Designing a minibinder against a RelE/ParE family toxin

The target is a bacterial type II toxin-antitoxin system RelE/ParE family toxin.

Target sequence: MTPVRFLRDAQRELVETARYYERCSSGLGGSFLDEIARVVEFLSNHPEAGRPLGSGYRRLLAQRFPYALIYRVTDKGVICVAVAHARRDPGYWRRRNRRST

Starting binder sequence: EEIFEAFEEVLKRFSPDDGEFFRRLFEKSLKHHKSPSALVILLFILASSSSSSSRIAAAYYRYFDLILERLSR

Backbone model:
């Protein structure tokens, strides 16, 4: 099992999205978090399952909500850099991981 | 019982506003006869990302098999 960690910006996105759904309908925030937990569990067992995005990033879509985990696989495990709405500007999360080039 | 106590320990790692939000979700899950297992393990992962507490890691391992059983669809 590969460890999964979330950058602070990704954690914030996860919590904000859960709050949004819970305001929409009681219990929906919990359903969102349940779906993300399934995705994280799957990712910990299959870290290379997500679609490659270049520069080492991968994207794994949730099935029940229009959100994806954007992540990298490193020597120390999986690092989730964003919990991104499918319609959000692609690549907005790239600044969260500095590149020297 | 055990899940409830582990959940309260994890909640202490978040802001008061976020902790209150998660507790409300946990209580709603119980009232609707849903298992809160996935919520608990996800919050442990989040807390572990910002903390290296061995107590949180131990709680994660304790509930891990239960969560896997519930998520094995």
């Amino acid at each position: 099992m590969t460890p999964v960690r979330f950058l602070r910006d990704a954690q914030r996105e996860l919590v904000e999205t859960a709050r949004y759904y819970e305001r929409c309908s009681s219990g929906l925030g919990g359903s969102f978090l349940d779906e993300i937990a399934r995705v994280v569990e799957f990712l910990s067992n299959h870290p290379e399952a997500g679609r490659p995005l270049g520069s080492g990033y991968r994207r794994l879509l949730a099935q029940r909500f229009p959100y994806a985990l954007i992540y990298r696989v490193t020597d120390k495990g999986v690092i989730c850099v964003a919990v991104a709405h499918a319609r959000r500007d692609p690549g907005y999360w790239r600044r969260r991981n500095r590149r020297s080039t | 019982e055990e899940i409830f106590e582990a959940f309260e320990e994890v909640l202490k790692r978040f802001s008061p506003d976020d902790g209150e939000f998660f507790r409300r979700l946990f209580e709603k899950s119980l009232k609707h006869h849903k298992s809160p297992s996935a919520l608990v393990i996800l919050l442990f992962i989040l807390a572990s990302s910002s903390s290296s507490s061995s107590r949180i890691a131990a709680a994660y391992y304790r509930y891990f098999d239960l969560i896997l059983e519930r998520l094995s669809r």

Every structure and binding effect described here is computed, and none is measured.

What happens when the binder takes the substitutions S29R and S50N?

Prediction: The pair is expected to enhance affinity, and this design becomes the running best. In binder helix 2, S29 has no lasting contact, whereas R29 forms a salt bridge with target D34 and a hydrogen bond to the backbone of target G30. In helix 3, S50 only grazes target Q11, while N50 hydrogen-bonds to it. Both longer side chains reach polar partners, so either could contribute.

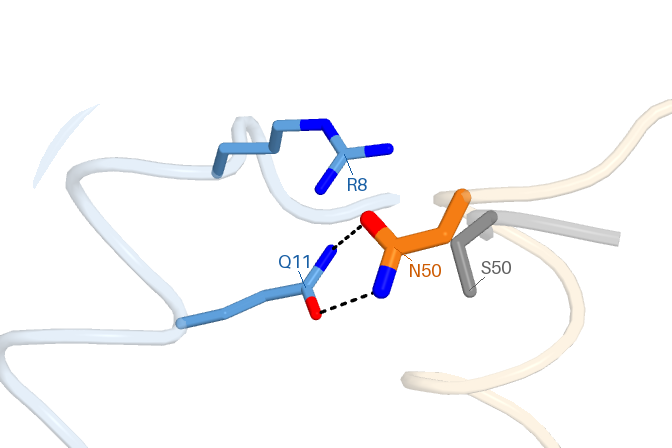
S50N near target R8 and Q11, with the old side chain in gray, the new one in orange and target residues in blue. Each close-up shows one of several predicted models, with close polar atoms joined by dashes; the description keeps to bonds found in a majority of the models.

How do F21L, L25K and R29I affect the running best?

Prediction: This variant is predicted to bind far more weakly and is dropped. In the running best, binder F21 rests against target A18, R19 and E22, and L25 against target E22 and G30. The variant has no reliable placement, so its contacts are unknown. Shrinking F21, charging position 25 and removing the R29 salt bridge could each hurt.

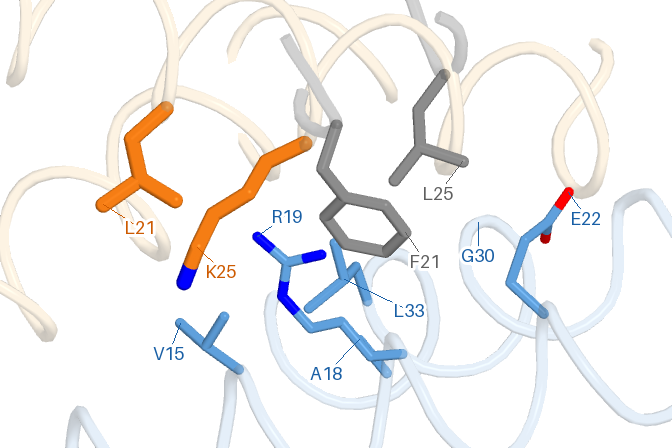
F21L and L25K, with the variant laid onto the earlier design's pose, near target V15, A18, R19, E22, G30 and L33.

What about R13E, A38L and D65S together?

Prediction: They are predicted to boost binding, and all three enter the running best. Binder A38, in helix 3, hardly reaches target D34 and A37, but L38 packs against both and against target R38. Binder positions 13 and 65 make no steady contact before or after. The added nonpolar surface of leucine is a plausible cause, though it is not tested alone.

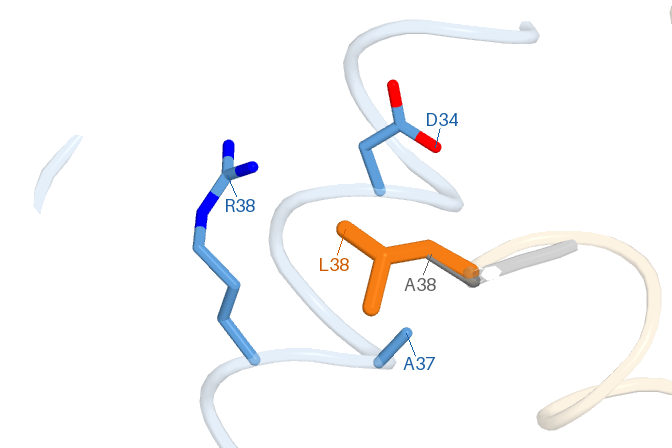
A38L beside target D34, A37 and R38.

What does K28V do in helix 2?

Prediction: Affinity is expected to stay about the same, and the running best keeps K28. The lysine forms a salt bridge with target E22 and a hydrogen bond to target S26, while valine merely brushes target S26 and G27. Binder R29 also loses its hold on target G30. These links seem dispensable, perhaps because water competes for exposed polar groups.

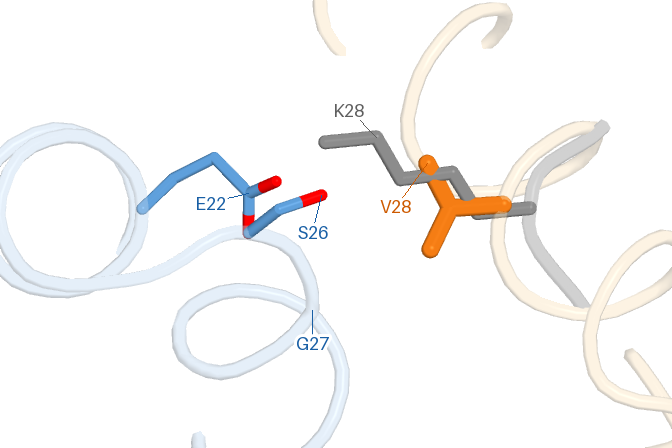
K28V beside target E22, S26 and G27.

How does the binder fare with R29N and L42A?

Prediction: The pair is predicted to diminish binding sharply and is discarded. Binder N29 keeps none of arginine's contacts with target G30 and D34. In helix 3, L42 lies against target L14 and L33, but A42 reaches only L33, and binder L46 loses target F6. New contacts from binder L39 and I45 evidently do not offset the lost salt bridge and thinner hydrophobic packing.

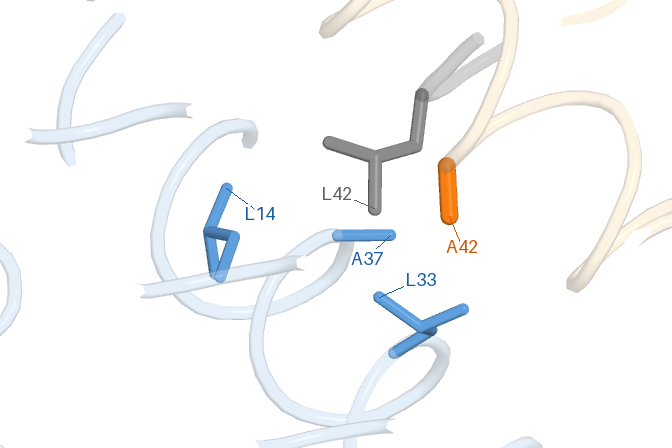
L42A near target L14, L33 and A37.

What follows from D18E, F22I and F64L?

Prediction: A large drop in affinity is expected, so the running best stands. In binder helix 2, E18 lies against target V15 in place of the salt bridge D18 makes with target R19. F22 packs against target L33, whereas I22 only skims target V15. In helix 4, L64 loses phenylalanine's contact with target M1. Keeping a residue acidic or hydrophobic need not preserve its contacts, though the blame here cannot be divided.

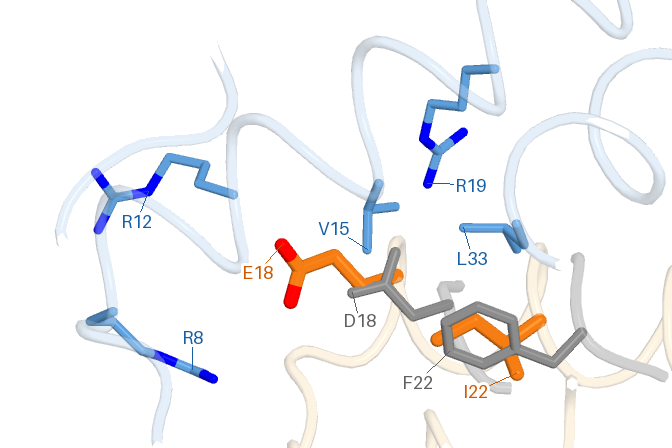
D18E and F22I near target R8, R12, V15, R19 and L33.

And N50T on its own?

Prediction: The design is predicted to bind more weakly, and N50 stays. Threonine scarcely touches target Q11, and the hydrogen bond disappears. Like the original serine, it probably holds its hydroxyl too close to the binder backbone to reach the partner that asparagine's amide finds.

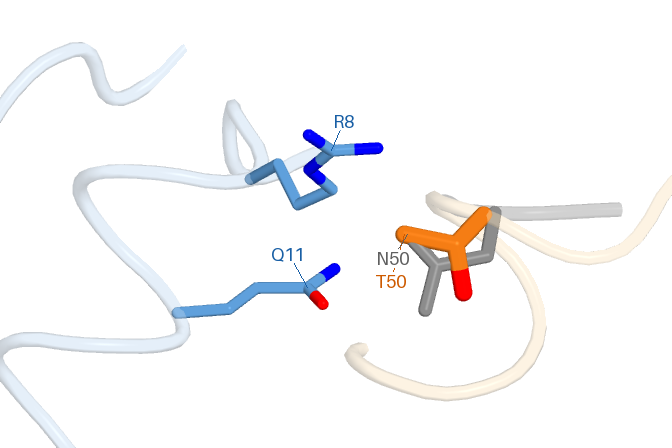
N50T beside target R8 and Q11.

What is the effect of L25F?

Prediction: This substitution alone is predicted to diminish binding greatly, and it is not kept. Binder L25 sits against target E22 and G30, while the F25 variant cannot be placed with confidence. Glycine lets a neighboring helix approach closely, so a rigid ring may not fit where leucine does.

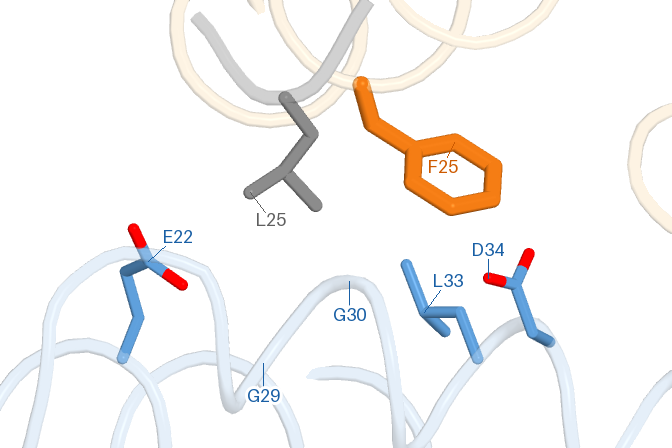
L25F near target E22, G29, G30, L33 and D34.

How do L25H and N50Y play out?

Prediction: Much weaker binding is predicted, leaving the running best unchanged. Binder H25 touches target G30 but no longer E22, and Y50 trades the hydrogen bond to target Q11 for packing against target R8. The binder shifts, breaking its K28 salt bridge and the contacts of its R29 with target G30. Both positions have already proved sensitive to single substitutions, so either may be responsible.

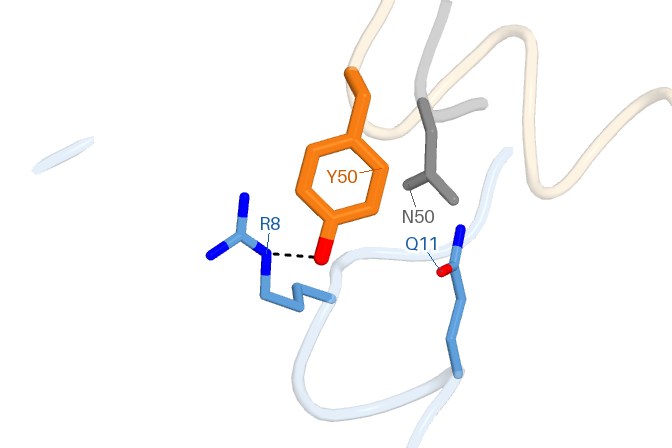
N50Y beside target R8 and Q11.

What comes of D17I, L46F and S49Q?

Prediction: Together they are expected to reduce affinity steeply, and none is retained. Binder I17 loses the backbone hydrogen bond that position 17 makes with target R19, and binder R29 lets go of target G30. In helix 3, F46 still meets target F6, Q11 and L14, and Q49 keeps serine's packing on target R5 and F6 and its hydrogen bond to the F6 backbone. The contacts do not clearly explain so large a loss.

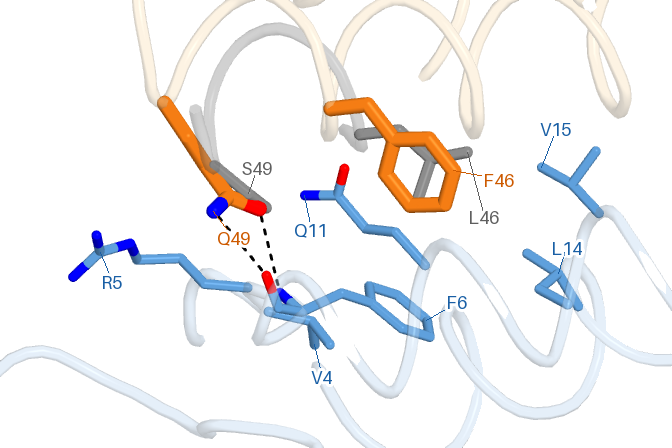
S49Q and L46F near target V4, R5, F6, Q11, L14 and V15.

What does I41Y bring about in helix 3?

Prediction: The variant is predicted to bind more tightly and becomes the running best. Binder I41 has no steady contact, but Y41 lies across target A37, V40 and E41, and neighboring binder L42 gains target A37. As the only substitution, tyrosine earns the credit. Its long, flat side chain probably covers surface that isoleucine cannot reach.

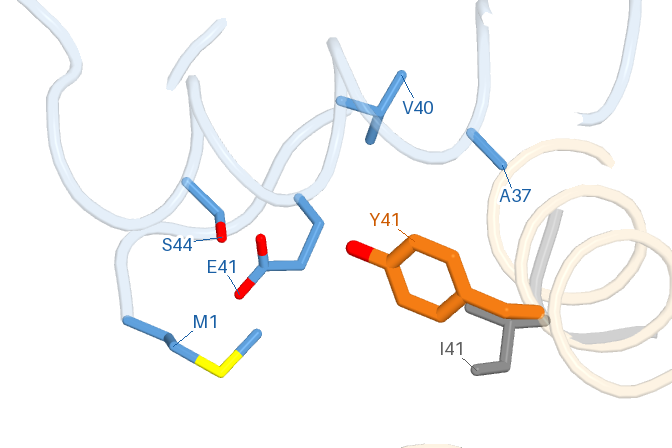
I41Y near target M1, A37, V40, E41 and S44.

Does S52K make a difference?

Prediction: Binding is predicted to change little, so S52 remains. Neither residue at this binder loop position engages the target. Binder N50 gains packing and a hydrogen bond with target R8, with no apparent benefit.

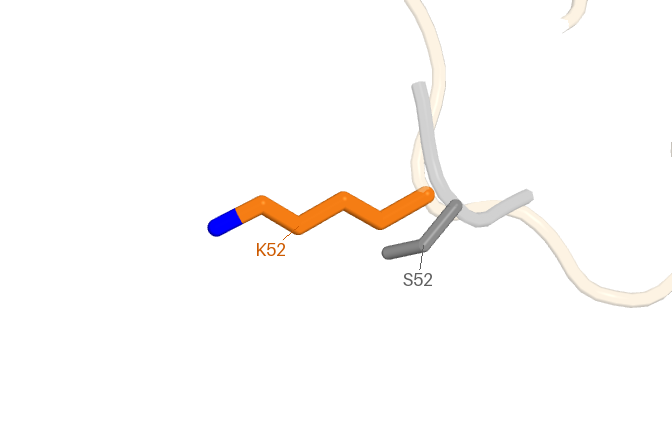
S52K, with no target residue close enough to be drawn.

How does the design respond to F22H, L25I and I45S?

Prediction: The set is expected to reduce affinity severely and is set aside. In the running best, binder F22 covers target V15 and L33, L25 meets target E22 and G30, and I45 covers target F6 and V40. No dependable pose emerges for the variant. Histidine and serine bring polar groups to hydrophobic patches, and isoleucine branches closer to the backbone than leucine, so any of the three may disturb the fit.

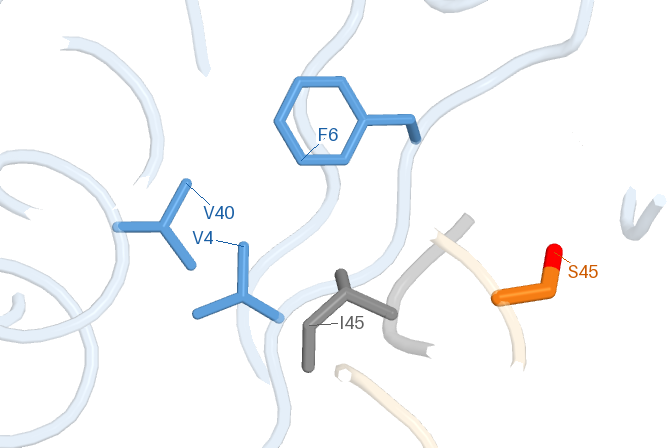
I45S near target V4, F6 and V40.

What about E2D with L68A?

Prediction: No real change in affinity is expected, and neither is adopted. Binder position 2, in helix 1, has no lasting contact with either acid. In helix 4, L68 only grazes target M1, so alanine probably gives up little by losing that touch.

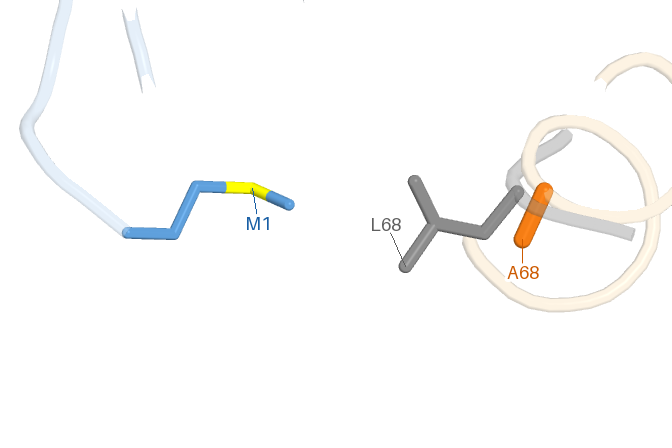
L68A near target M1.

What happens with L30I?

Prediction: Predicted binding is essentially level, and L30 stays. Although this position follows R29 in binder helix 2, neither leucine nor isoleucine makes steady contact with the target.

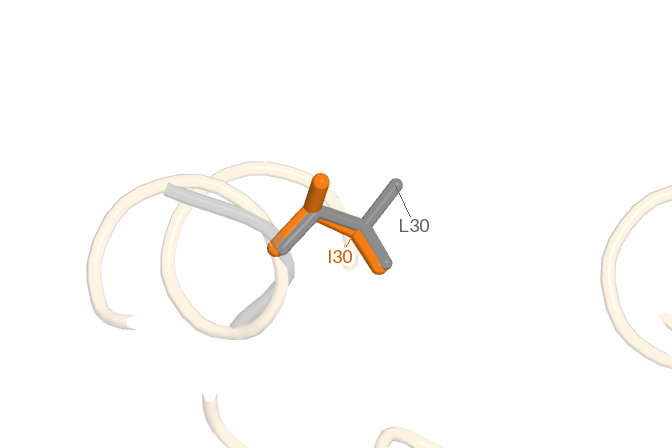
L30I, with no target residue close enough to be drawn.

How does G19S compare with the running best?

Prediction: It is predicted to bind about equally well and is not carried forward. Neither residue at this helix 2 position engages the target. Binder L71 loses its packing against target E41, apparently at little cost.

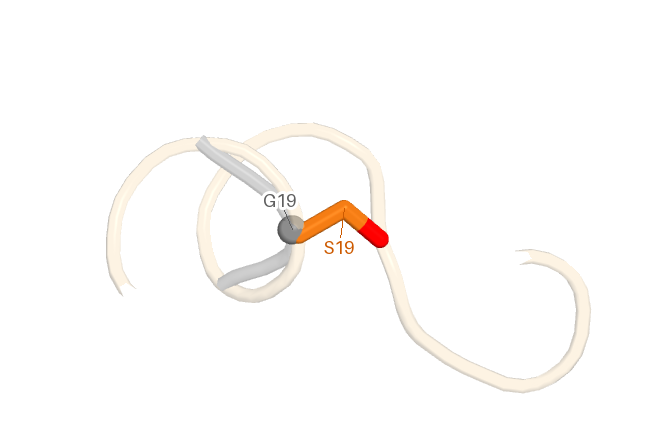
G19S, with no target residue close enough to be drawn.

The best design overall carries R13E, S29R, A38L, I41Y, S50N and D65S. Its interface is modelled with confidence, and it is predicted to bind far more tightly than the starting binder.

Final binder sequence: EEIFEAFEEVLKEFSPDDGEFFRRLFEKRLKHHKSPSLLVYLLFILASSNSSSSRIAAAYYRYFSLILERLSR

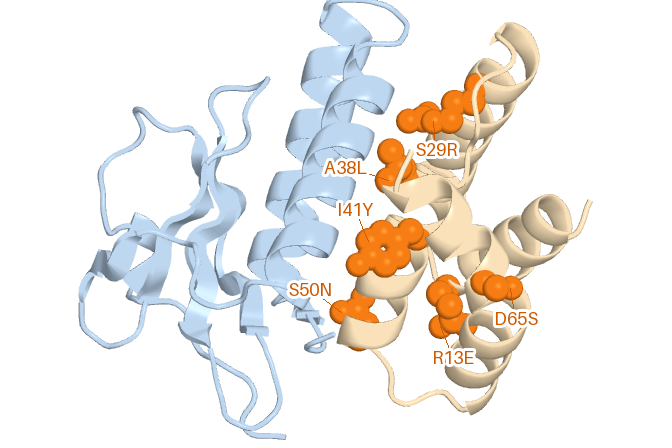
The whole final complex, with the target in pale blue, the binder in pale orange and side chains that differ from the start as orange spheres.

What does this target want from a binder?

The predictions favor hydrophobic packing from binder helices 2 and 3. On helix 2, that means aromatic F21 and F22 over target V15, A18, R19 and L33, and leucine at 25 against target E22 and G30. On helix 3, L38, L42, I45 and L46 cover the surface running from target F6 and L14 to V40, joined by tyrosine at 41. Single substitutions directly support Y41 and L25, while the rest are inferred from contacts and grouped changes.

Around this core, the predictions favor polar side chains that reach their partners: binder N50 to target Q11 and, less certainly, binder R29 to target D34, D17 and D18 to target R19, and S49 to the backbone of target F6. They argue against a ring at binder position 25, threonine at 50, and combinations that shrink the core residues or make them polar. The substitutions tried at binder positions 2, 19, 28, 30, 52 and 68 make little predicted difference.